The starting design is an antibody Fv modelled against a sequence from an alphaproteobacterial valyl-tRNA synthetase, possibly a single domain. All structures and binding effects here are predicted by computation, not measured.

Target: MDVTPLIPEGRQVVESYGGSRFRVTGTIYESSILVFPDRTLAWPVTTFEQIDAESLAAFHAEGMPPVDILLIGCGRQMRFIPADLRAALRAHGIVIDAMDTGAACRTYNVLMSEDRRVAAALIAVE

Starting design: VH: QVQLQESGPGLVKPSQTLSLTCSFSGFSLSDMDFENGWIRQPSGKGLEWLAHIDWNDDKDYNPSLKSRLTISKDTSKNQVSLKITSVTAADTAVYFCARENGLTRSFTSWGQGTLVTVSS VL: DIQMTQSTSSLSASVGDRVTITCRASQSVSLMLNWYQQKPGKAVKLLIYWASKLQSGVPSRFSGSGSGTDYTLTISSLQQEDFATYFCQQVFKLPLTFGQGTKLEIK

In silico complex, binder last:
Amino acid sequence: MDVTPLIPEGRQVVESYGGSRFRVTGTIYESSILVFPDRTLAWPVTTFEQIDAESLAAFHAEGMPPVDILLIGCGRQMRFIPADLRAALRAHGIVIDAMDTGAACRTYNVLMSEDRRVAAALIAVE
Amino acid sequence: QVQLQESGPGLVKPSQTLSLTCSFSGFSLSDMDFENGWIRQPSGKGLEWLAHIDWNDDKDYNPSLKSRLTISKDTSKNQVSLKITSVTAADTAVYFCARENGLTRSFTSWGQGTLVTVSS
Amino acid sequence: DIQMTQSTSSLSASVGDRVTITCRASQSVSLMLNWYQQKPGKAVKLLIYWASKLQSGVPSRFSGSGSGTDYTLTISSLQQEDFATYFCQQVFKLPLTFGQGTKLEIK
Repeated sequence: MDVTPLIPEGRQVVESYGGSRFRVTGTIYESSILVFPDRTLAWPVTTFEQIDAESLAAFHAEGMPPVDILLIGCGRQMRFIPADLRAALRAHGIVIDAMDTGAACRTYNVLMSEDRRVAAALIAVE
Repeated sequence: QVQLQESGPGLVKPSQTLSLTCSFSGFSLSDMDFENGWIRQPSGKGLEWLAHIDWNDDKDYNPSLKSRLTISKDTSKNQVSLKITSVTAADTAVYFCARENGLTRSFTSWGQGTLVTVSS
Repeated sequence: DIQMTQSTSSLSASVGDRVTITCRASQSVSLMLNWYQQKPGKAVKLLIYWASKLQSGVPSRFSGSGSGTDYTLTISSLQQEDFATYFCQQVFKLPLTFGQGTKLEIK
């Protein structure tokens, strides 16, 4: 390994994805994940169609880091987020940006490296 | 230290298939961080990305070469191969293989390059 | 495809000078911009990734900045070994594309 992004200590960095897995700051997850600046949680969502306001509720739950931008990794292809879901998250001050999972991993890391209040919900890809 | 060495035919006739091999030392092709890409540079010109392949056999190709490209890896030989079919003089270039970070999409280690000339 | 433009193809400077090389993208690349150094007979070397992050082993006199469509590479005090051609690369969208290069010549 001769690449190490400059990320503040204690921050989550998506290091690898694929094969239905992620490696986040040295820990391997064999599922979809929710990534926050300070922690990563397994996410029981496996398909884009399963995403709803409840499946994203952790991003505005008590005790969780504040989030301004939520990146949605939709799987292999970008998908459209329904307007009512965008509005539900907007009501909590969260702007959704949807893209394929790989793009979301890369964008999350860049924004996190700039100390932005960003989080990601990432559907695993094969 | 990761080291990369390109191997190619030197001279290829038009319409033939150009085959290139990149050999690795100091790194496993099965490592979850493994990703490799090919870049070429015609004489006196800029760099052109061609393709990449990762540990999971996930591949992407430059669409400008319109499916003339095939990238593959052989983990038992620790090698990545690139083929370009139906070559023309426009394919004359120095061909580089490079280790790619899959998240930054940066080419962190490069081979020295191998010149391939397409000529009758 | 995202076109990357380095408006200056050749630039002359003296040892000790501060040098700035520019790169413009045809659309925003959201900091997903890398810089490389190419010298004849040497392997290409990654200098900067994500617009401003210094690659391990690269001297601190190199720095990168910019956002959106406009990016710069700066060498704060030019050294003799910095004579080379410098390329930017966007990694926001496939195909990955490079600028045409800026050749830095030492006076």

Binder residues carry H: (heavy) or L: (light) and are numbered sequentially along each chain; target residues have no prefix.

The heavy chain covers the target's strands, with H:Met32 against Ser16, Arg21 and Phe22, and H:Trp55 against Gly18 and Arg21. H:Asp33 and H:Asp58 pair with Arg23 and Arg76, while CDR-H3 reaches the target's N-terminus. The light chain rests on Pro5 and the helical stretch from Arg106 to Glu114. Each candidate is built from and compared with the reference, the best design so far.

The first candidate changes H:Trp55 to His and L:Leu31 to Trp, and ranks far worse. It shrinks the ring lying on Gly18 and Arg21 and adds bulk beside Val110 and Glu114. No reliable pose emerges, so lost packing and crowding are only possible causes.

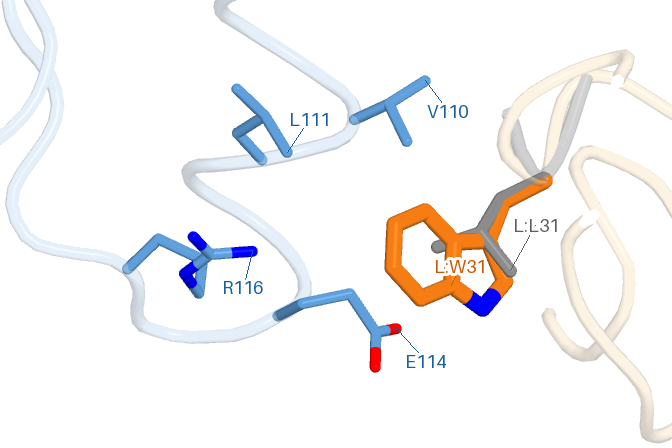
L:Leu31 to Trp, overlaid on the reference pose near Val110 and Glu114, with the old side chain gray, the new one orange and target residues blue. In every panel, a dashed line is a polar contact in that particular model; the text counts only contacts that most of the models share.

With H:Asp31 to Gly and L:Tyr49 to Thr, the predicted effect is strongly negative. H:Asp31 has no stable contact, but L:Tyr49 lies against Pro5 and hydrogen-bonds to the Leu6 backbone. Threonine is probably too short to do both, though the new pose is uncertain.

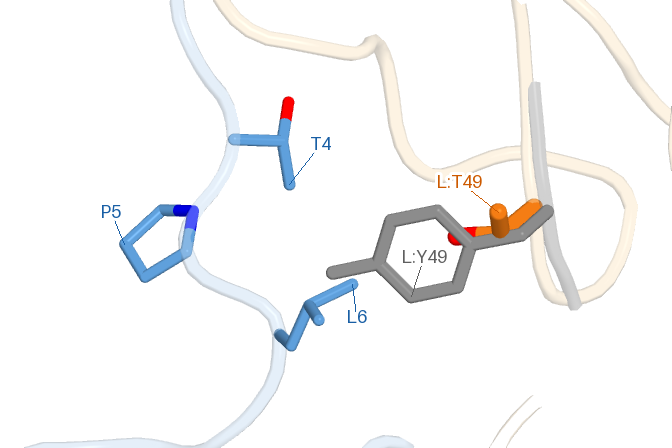
L:Tyr49 to Thr, beside Pro5 and Leu6.

Changing H:Asn56 to Phe and H:Gly102 to Tyr makes the modelled interaction much weaker. Phenylalanine cannot reproduce the asparagine's hydrogen bond to the Glu126 backbone, and tyrosine adds a large ring where glycine only grazes Arg106. Without a dependable pose, either could be responsible.

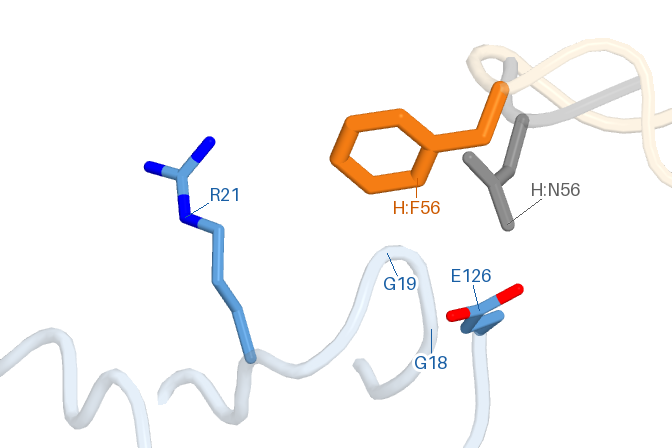
H:Asn56 to Phe, near Arg21 and Glu126.

H:Asp58 to Leu with H:Arg105 to Ile ranks far worse. Removing the positive charge next to Arg106 might seem helpful, but H:Arg105 also packs against that residue, and leucine gives up the salt bridge to Arg76. The candidate cannot be placed with confidence.

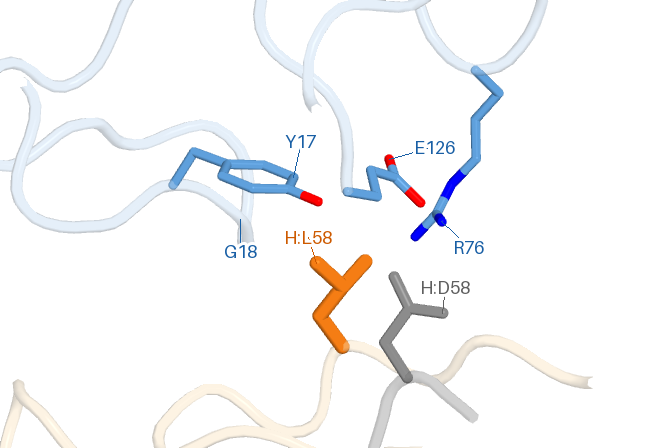
H:Asp58 to Leu, near Tyr17 and Arg76.

For H:Asp33 to Ile, H:Asn56 to Leu and H:Ser109 to Tyr, the predicted effect is large and negative. The pose is unresolved, but hydrocarbon side chains can supply neither the Arg23 salt bridge nor the bond to Glu126. H:Ser109 has no lasting contact to lose.

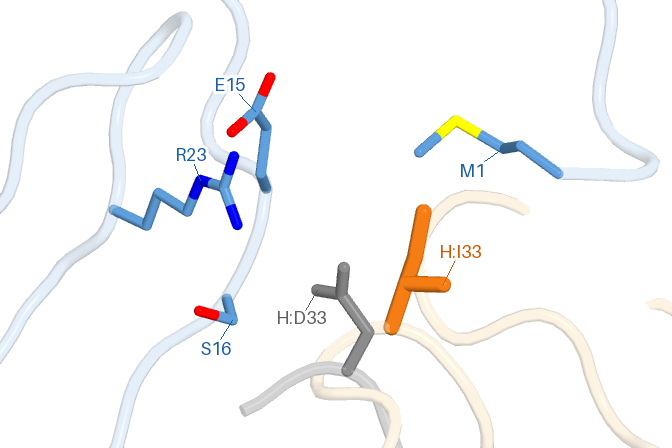
H:Asp33 to Ile, near Ser16 and Arg23.

The modelled interaction gets far weaker with H:Met32 to Val and H:Asn101 to Glu. Short, branched valine may not span Ser16, Arg21 and Phe22 as methionine does, and glutamate brings a charge where asparagine touches Val3. There is no trustworthy pose to test either idea.

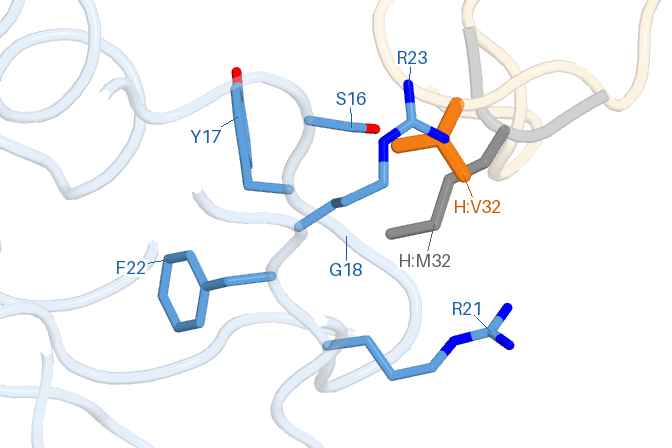
H:Met32 to Val, overlaid on the reference pose near Ser16, Arg21 and Phe22.

H:Trp55 to Ser plus H:Asn56 to Thr ranks much worse. Both side chains shrink, plausibly sacrificing the packing on Gly18 and Arg21 and the reach to Glu126, although the pose is unreliable. The starting design is still the reference.

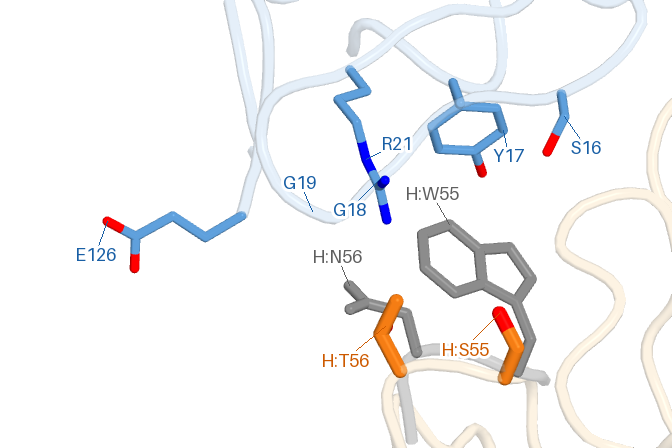
H:Trp55 to Ser and H:Asn56 to Thr, overlaid on the reference pose near Gly18, Arg21 and Glu126.

H:Arg99 to His with H:Thr108 to Arg ranks better, and both carry forward. The old residues hold Asp2 through a salt bridge and a hydrogen bond. Now H:His99 makes no steady contact, while H:Arg108 lies against Val3 and hydrogen-bonds to its backbone. The links to Asp2 seem dispensable, but the contacts do not show why this trade helps.

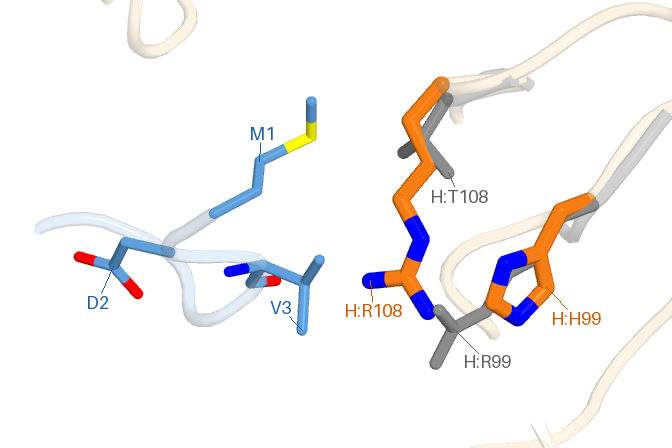
H:Thr108 to Arg and H:Arg99 to His, beside Met1, Asp2 and Val3.

The predicted effect of H:Asn36 to Leu and H:Gly102 to Gln is positive, making this the reference. Position H:36 has no stable target contact either way. Where glycine merely brushes Arg106, H:Gln102 rests on Tyr17 and hydrogen-bonds to Ser16 and the Tyr17 backbone, while its own backbone bonds to Arg106. An amide suits exposed strand backbone because it can both donate and accept hydrogen bonds. H:Leu103 also gains packing on Val14 and Tyr17, though bonds to the Val3 and Leu6 backbones disappear. Glutamine is the likelier contributor, but it is not tested alone.

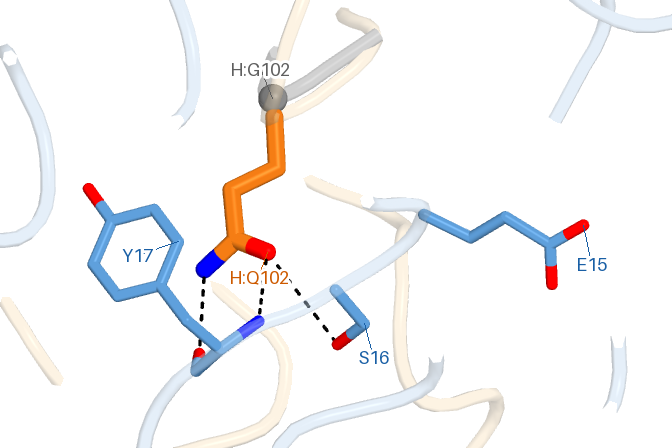
H:Gly102 to Gln, beside Glu15, Ser16 and Tyr17.

H:Arg108 to Thr with L:Ser30 to Asn ranks about the same, so the reference stays. Threonine touches Val3, whereas arginine in this reference leans on Asp2, and either residue at L:30 only skims Val110. This suggests that H:108 does not need arginine.

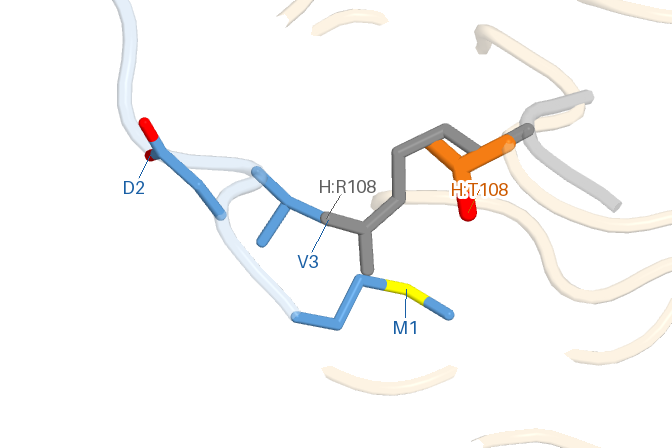
H:Arg108 to Thr, near Asp2 and Val3.

Combining H:Met32 to Ile, H:Arg108 to Thr and L:Lys53 to Arg weakens the modelled interaction. Isoleucine hardly reaches the strands and loses the backbone hydrogen bond to Ser16, suggesting, as with valine, that branching near the backbone fits poorly here. H:Thr108 leaves Asp2, and L:Arg53 bonds to the Ser113 backbone but lacks lysine's salt bridge to Glu114.

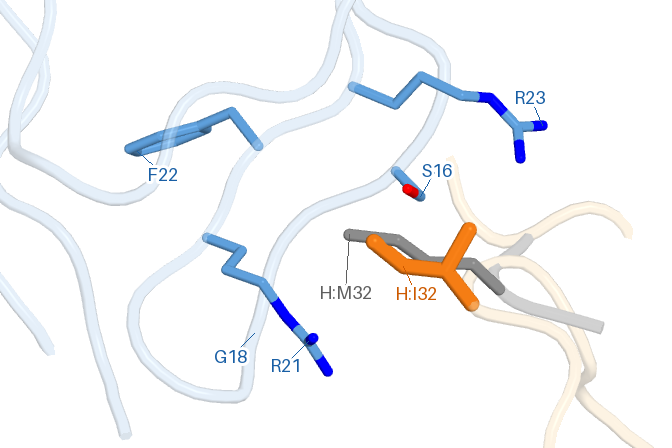
H:Met32 to Ile, near Ser16, Arg21 and Phe22.

A candidate with H:Asp33 to Ala, H:Asp58 to Ser and L:Leu31 to Ile ranks worse. Isoleucine preserves the contacts with Val110 and Glu114, and alanine touches Ser16, but the salt bridges to Arg23 and Arg76 vanish, as does that between L:Lys53 and Glu114. Lost charge pairing is the likely cost.

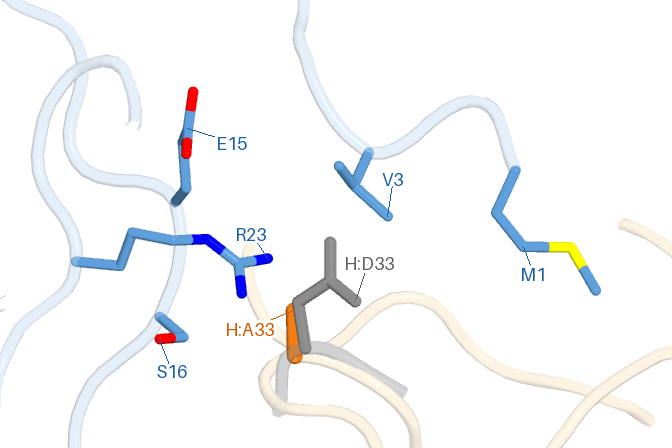
H:Asp33 to Ala, near Ser16 and Arg23.

With H:Trp55 to Phe, H:Leu103 to Gln and H:Arg108 to Thr, the modelled interaction gets stronger, and all three enter the reference. The smaller ring keeps Gly18 and exchanges Arg21 for Tyr17. Glutamine gives up leucine's packing on Tyr17, Cys105 and Arg106, but retains Val14 and Glu15 and hydrogen-bonds to Asn109, so a polar tip may suit this spot between strand and helix. H:Thr108 makes no steady contact. Elsewhere, H:Val2 meets Met1, H:Thr104 meets Pro5 and L:Tyr49 regains its bond to Leu6, while H:Gln102 loses its bond to Arg106.

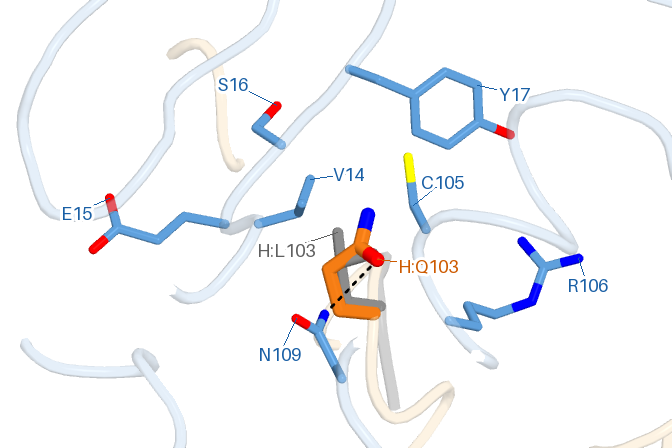
H:Leu103 to Gln, among Val14, Glu15 and Asn109.

H:His99 to Asp with H:Gln102 to Phe has a negative predicted effect. Neither residue at H:99 holds the target. Phenylalanine covers Ser16 and Tyr17, and its backbone bonds to Arg106, but the hydrogen bond to Tyr17 goes, and neighbouring H:Gln103 loses Val14 and Asn109. Packing apparently does not make up for these polar links.

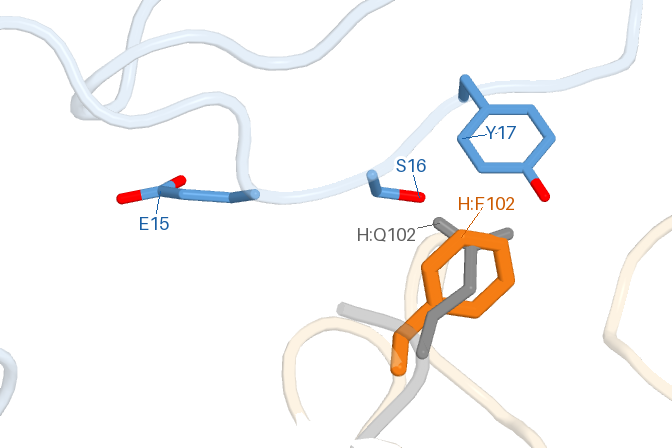
H:Gln102 to Phe, beside Ser16 and Tyr17.

H:Thr108 to Pro, L:Ser30 to Thr and L:Leu31 to Tyr leave the ranking essentially unchanged and are not kept. Proline touches Val3, threonine stays marginal, and tyrosine keeps Glu114 but not Val110. These positions look tolerant, unless small effects cancel.

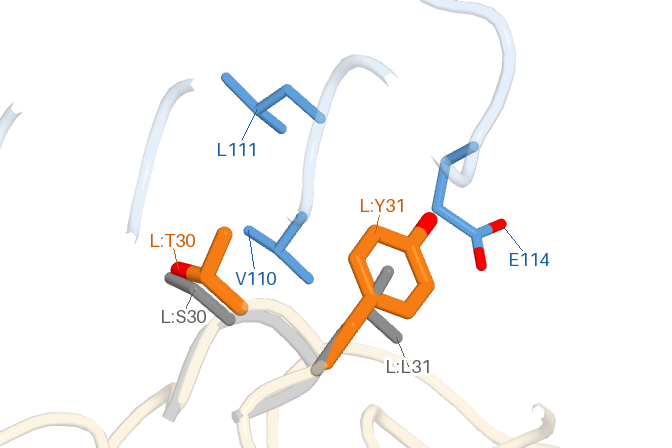
L:Leu31 to Tyr and L:Ser30 to Thr, near Val110, Leu111 and Glu114.

For H:Phe27 to Tyr and L:Leu31 to Asp, the predicted effect is roughly neutral, and the reference holds. Tyrosine sits more closely against Met1. Aspartate loses leucine's packing and puts a negative charge near Glu114, whose salt bridge to L:Lys53 breaks. The contacts do not readily explain why this costs so little.

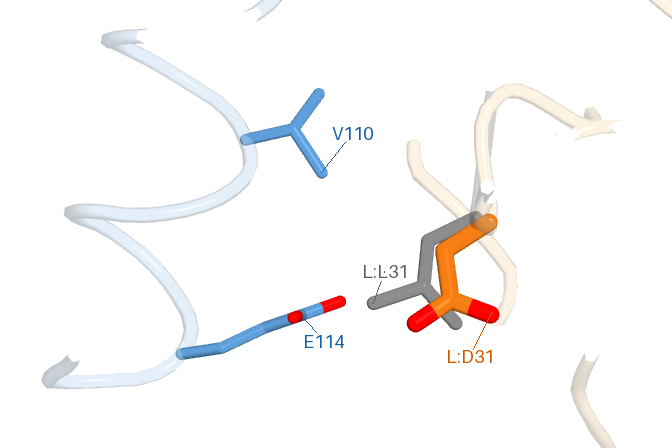
L:Leu31 to Asp, beside Val110 and Glu114.

H:Asp33 to Glu, H:Phe55 to Trp and H:Thr104 to Ser together rank worse. Glutamate keeps the Arg23 salt bridge but not the packing, tryptophan shifts from Tyr17 back to Arg21, and serine, lacking threonine's methyl group, loses Pro5. Even conservative replacements seem able to loosen the fit.

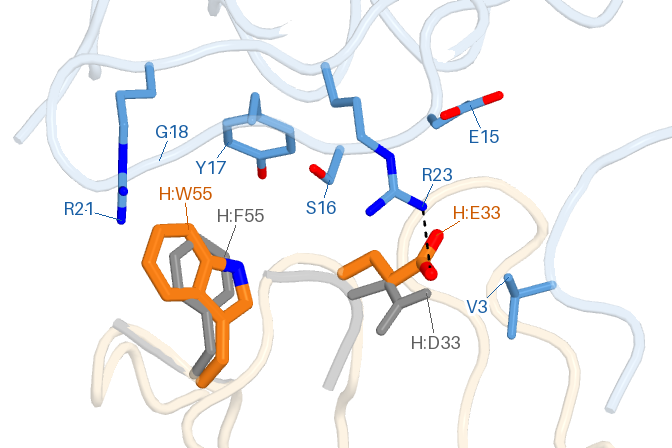
H:Phe55 to Trp and H:Asp33 to Glu, near Tyr17, Gly18, Arg21 and Arg23.

The best design overall carries H:Asn36 to Leu, H:Trp55 to Phe, H:Arg99 to His, H:Gly102 to Gln and H:Leu103 to Gln, with the light chain unchanged. It ranks far better than the start, and its interface is predicted with confidence.

Final design: VH: QVQLQESGPGLVKPSQTLSLTCSFSGFSLSDMDFELGWIRQPSGKGLEWLAHIDFNDDKDYNPSLKSRLTISKDTSKNQVSLKITSVTAADTAVYFCAHENQQTRSFTSWGQGTLVTVSS VL: DIQMTQSTSSLSASVGDRVTITCRASQSVSLMLNWYQQKPGKAVKLLIYWASKLQSGVPSRFSGSGSGTDYTLTISSLQQEDFATYFCQQVFKLPLTFGQGTKLEIK

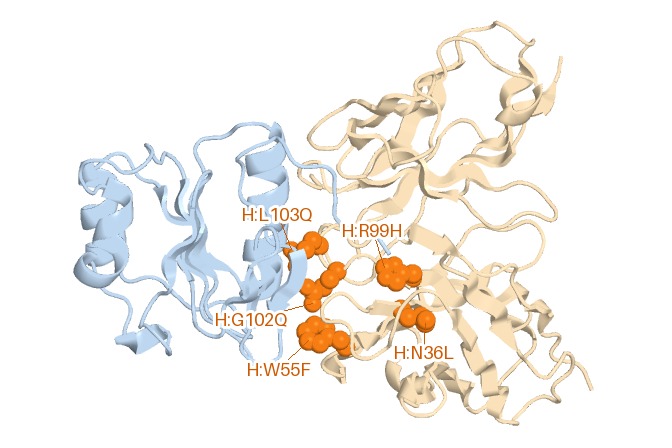
The final complex, with the target pale blue, the binder pale orange and side chains that differ from the start as orange spheres.

Because the replacements come in groups, the lessons for single positions are inferences. Along the target's strands, the predictions favor flexible methionine at H:32, phenylalanine at H:55, and glutamines at H:102 and H:103 that hydrogen-bond to the Tyr17 backbone and Asn109. Around these, they favor aspartates at H:33 and H:58 facing Arg23 and Arg76, asparagine at H:56 for Glu126, and H:Thr104 and L:Tyr49 against Pro5. L:Met32 and L:Trp50, never varied, cover the helix alongside L:Lys53.

There appears to be more freedom at H:108, L:30 and, tryptophan perhaps aside, L:31. The predictions argue against valine or isoleucine at H:32, aromatic rings at H:102, small polar residues at H:55 or L:49, and removing the charges that meet Arg23 and Arg76.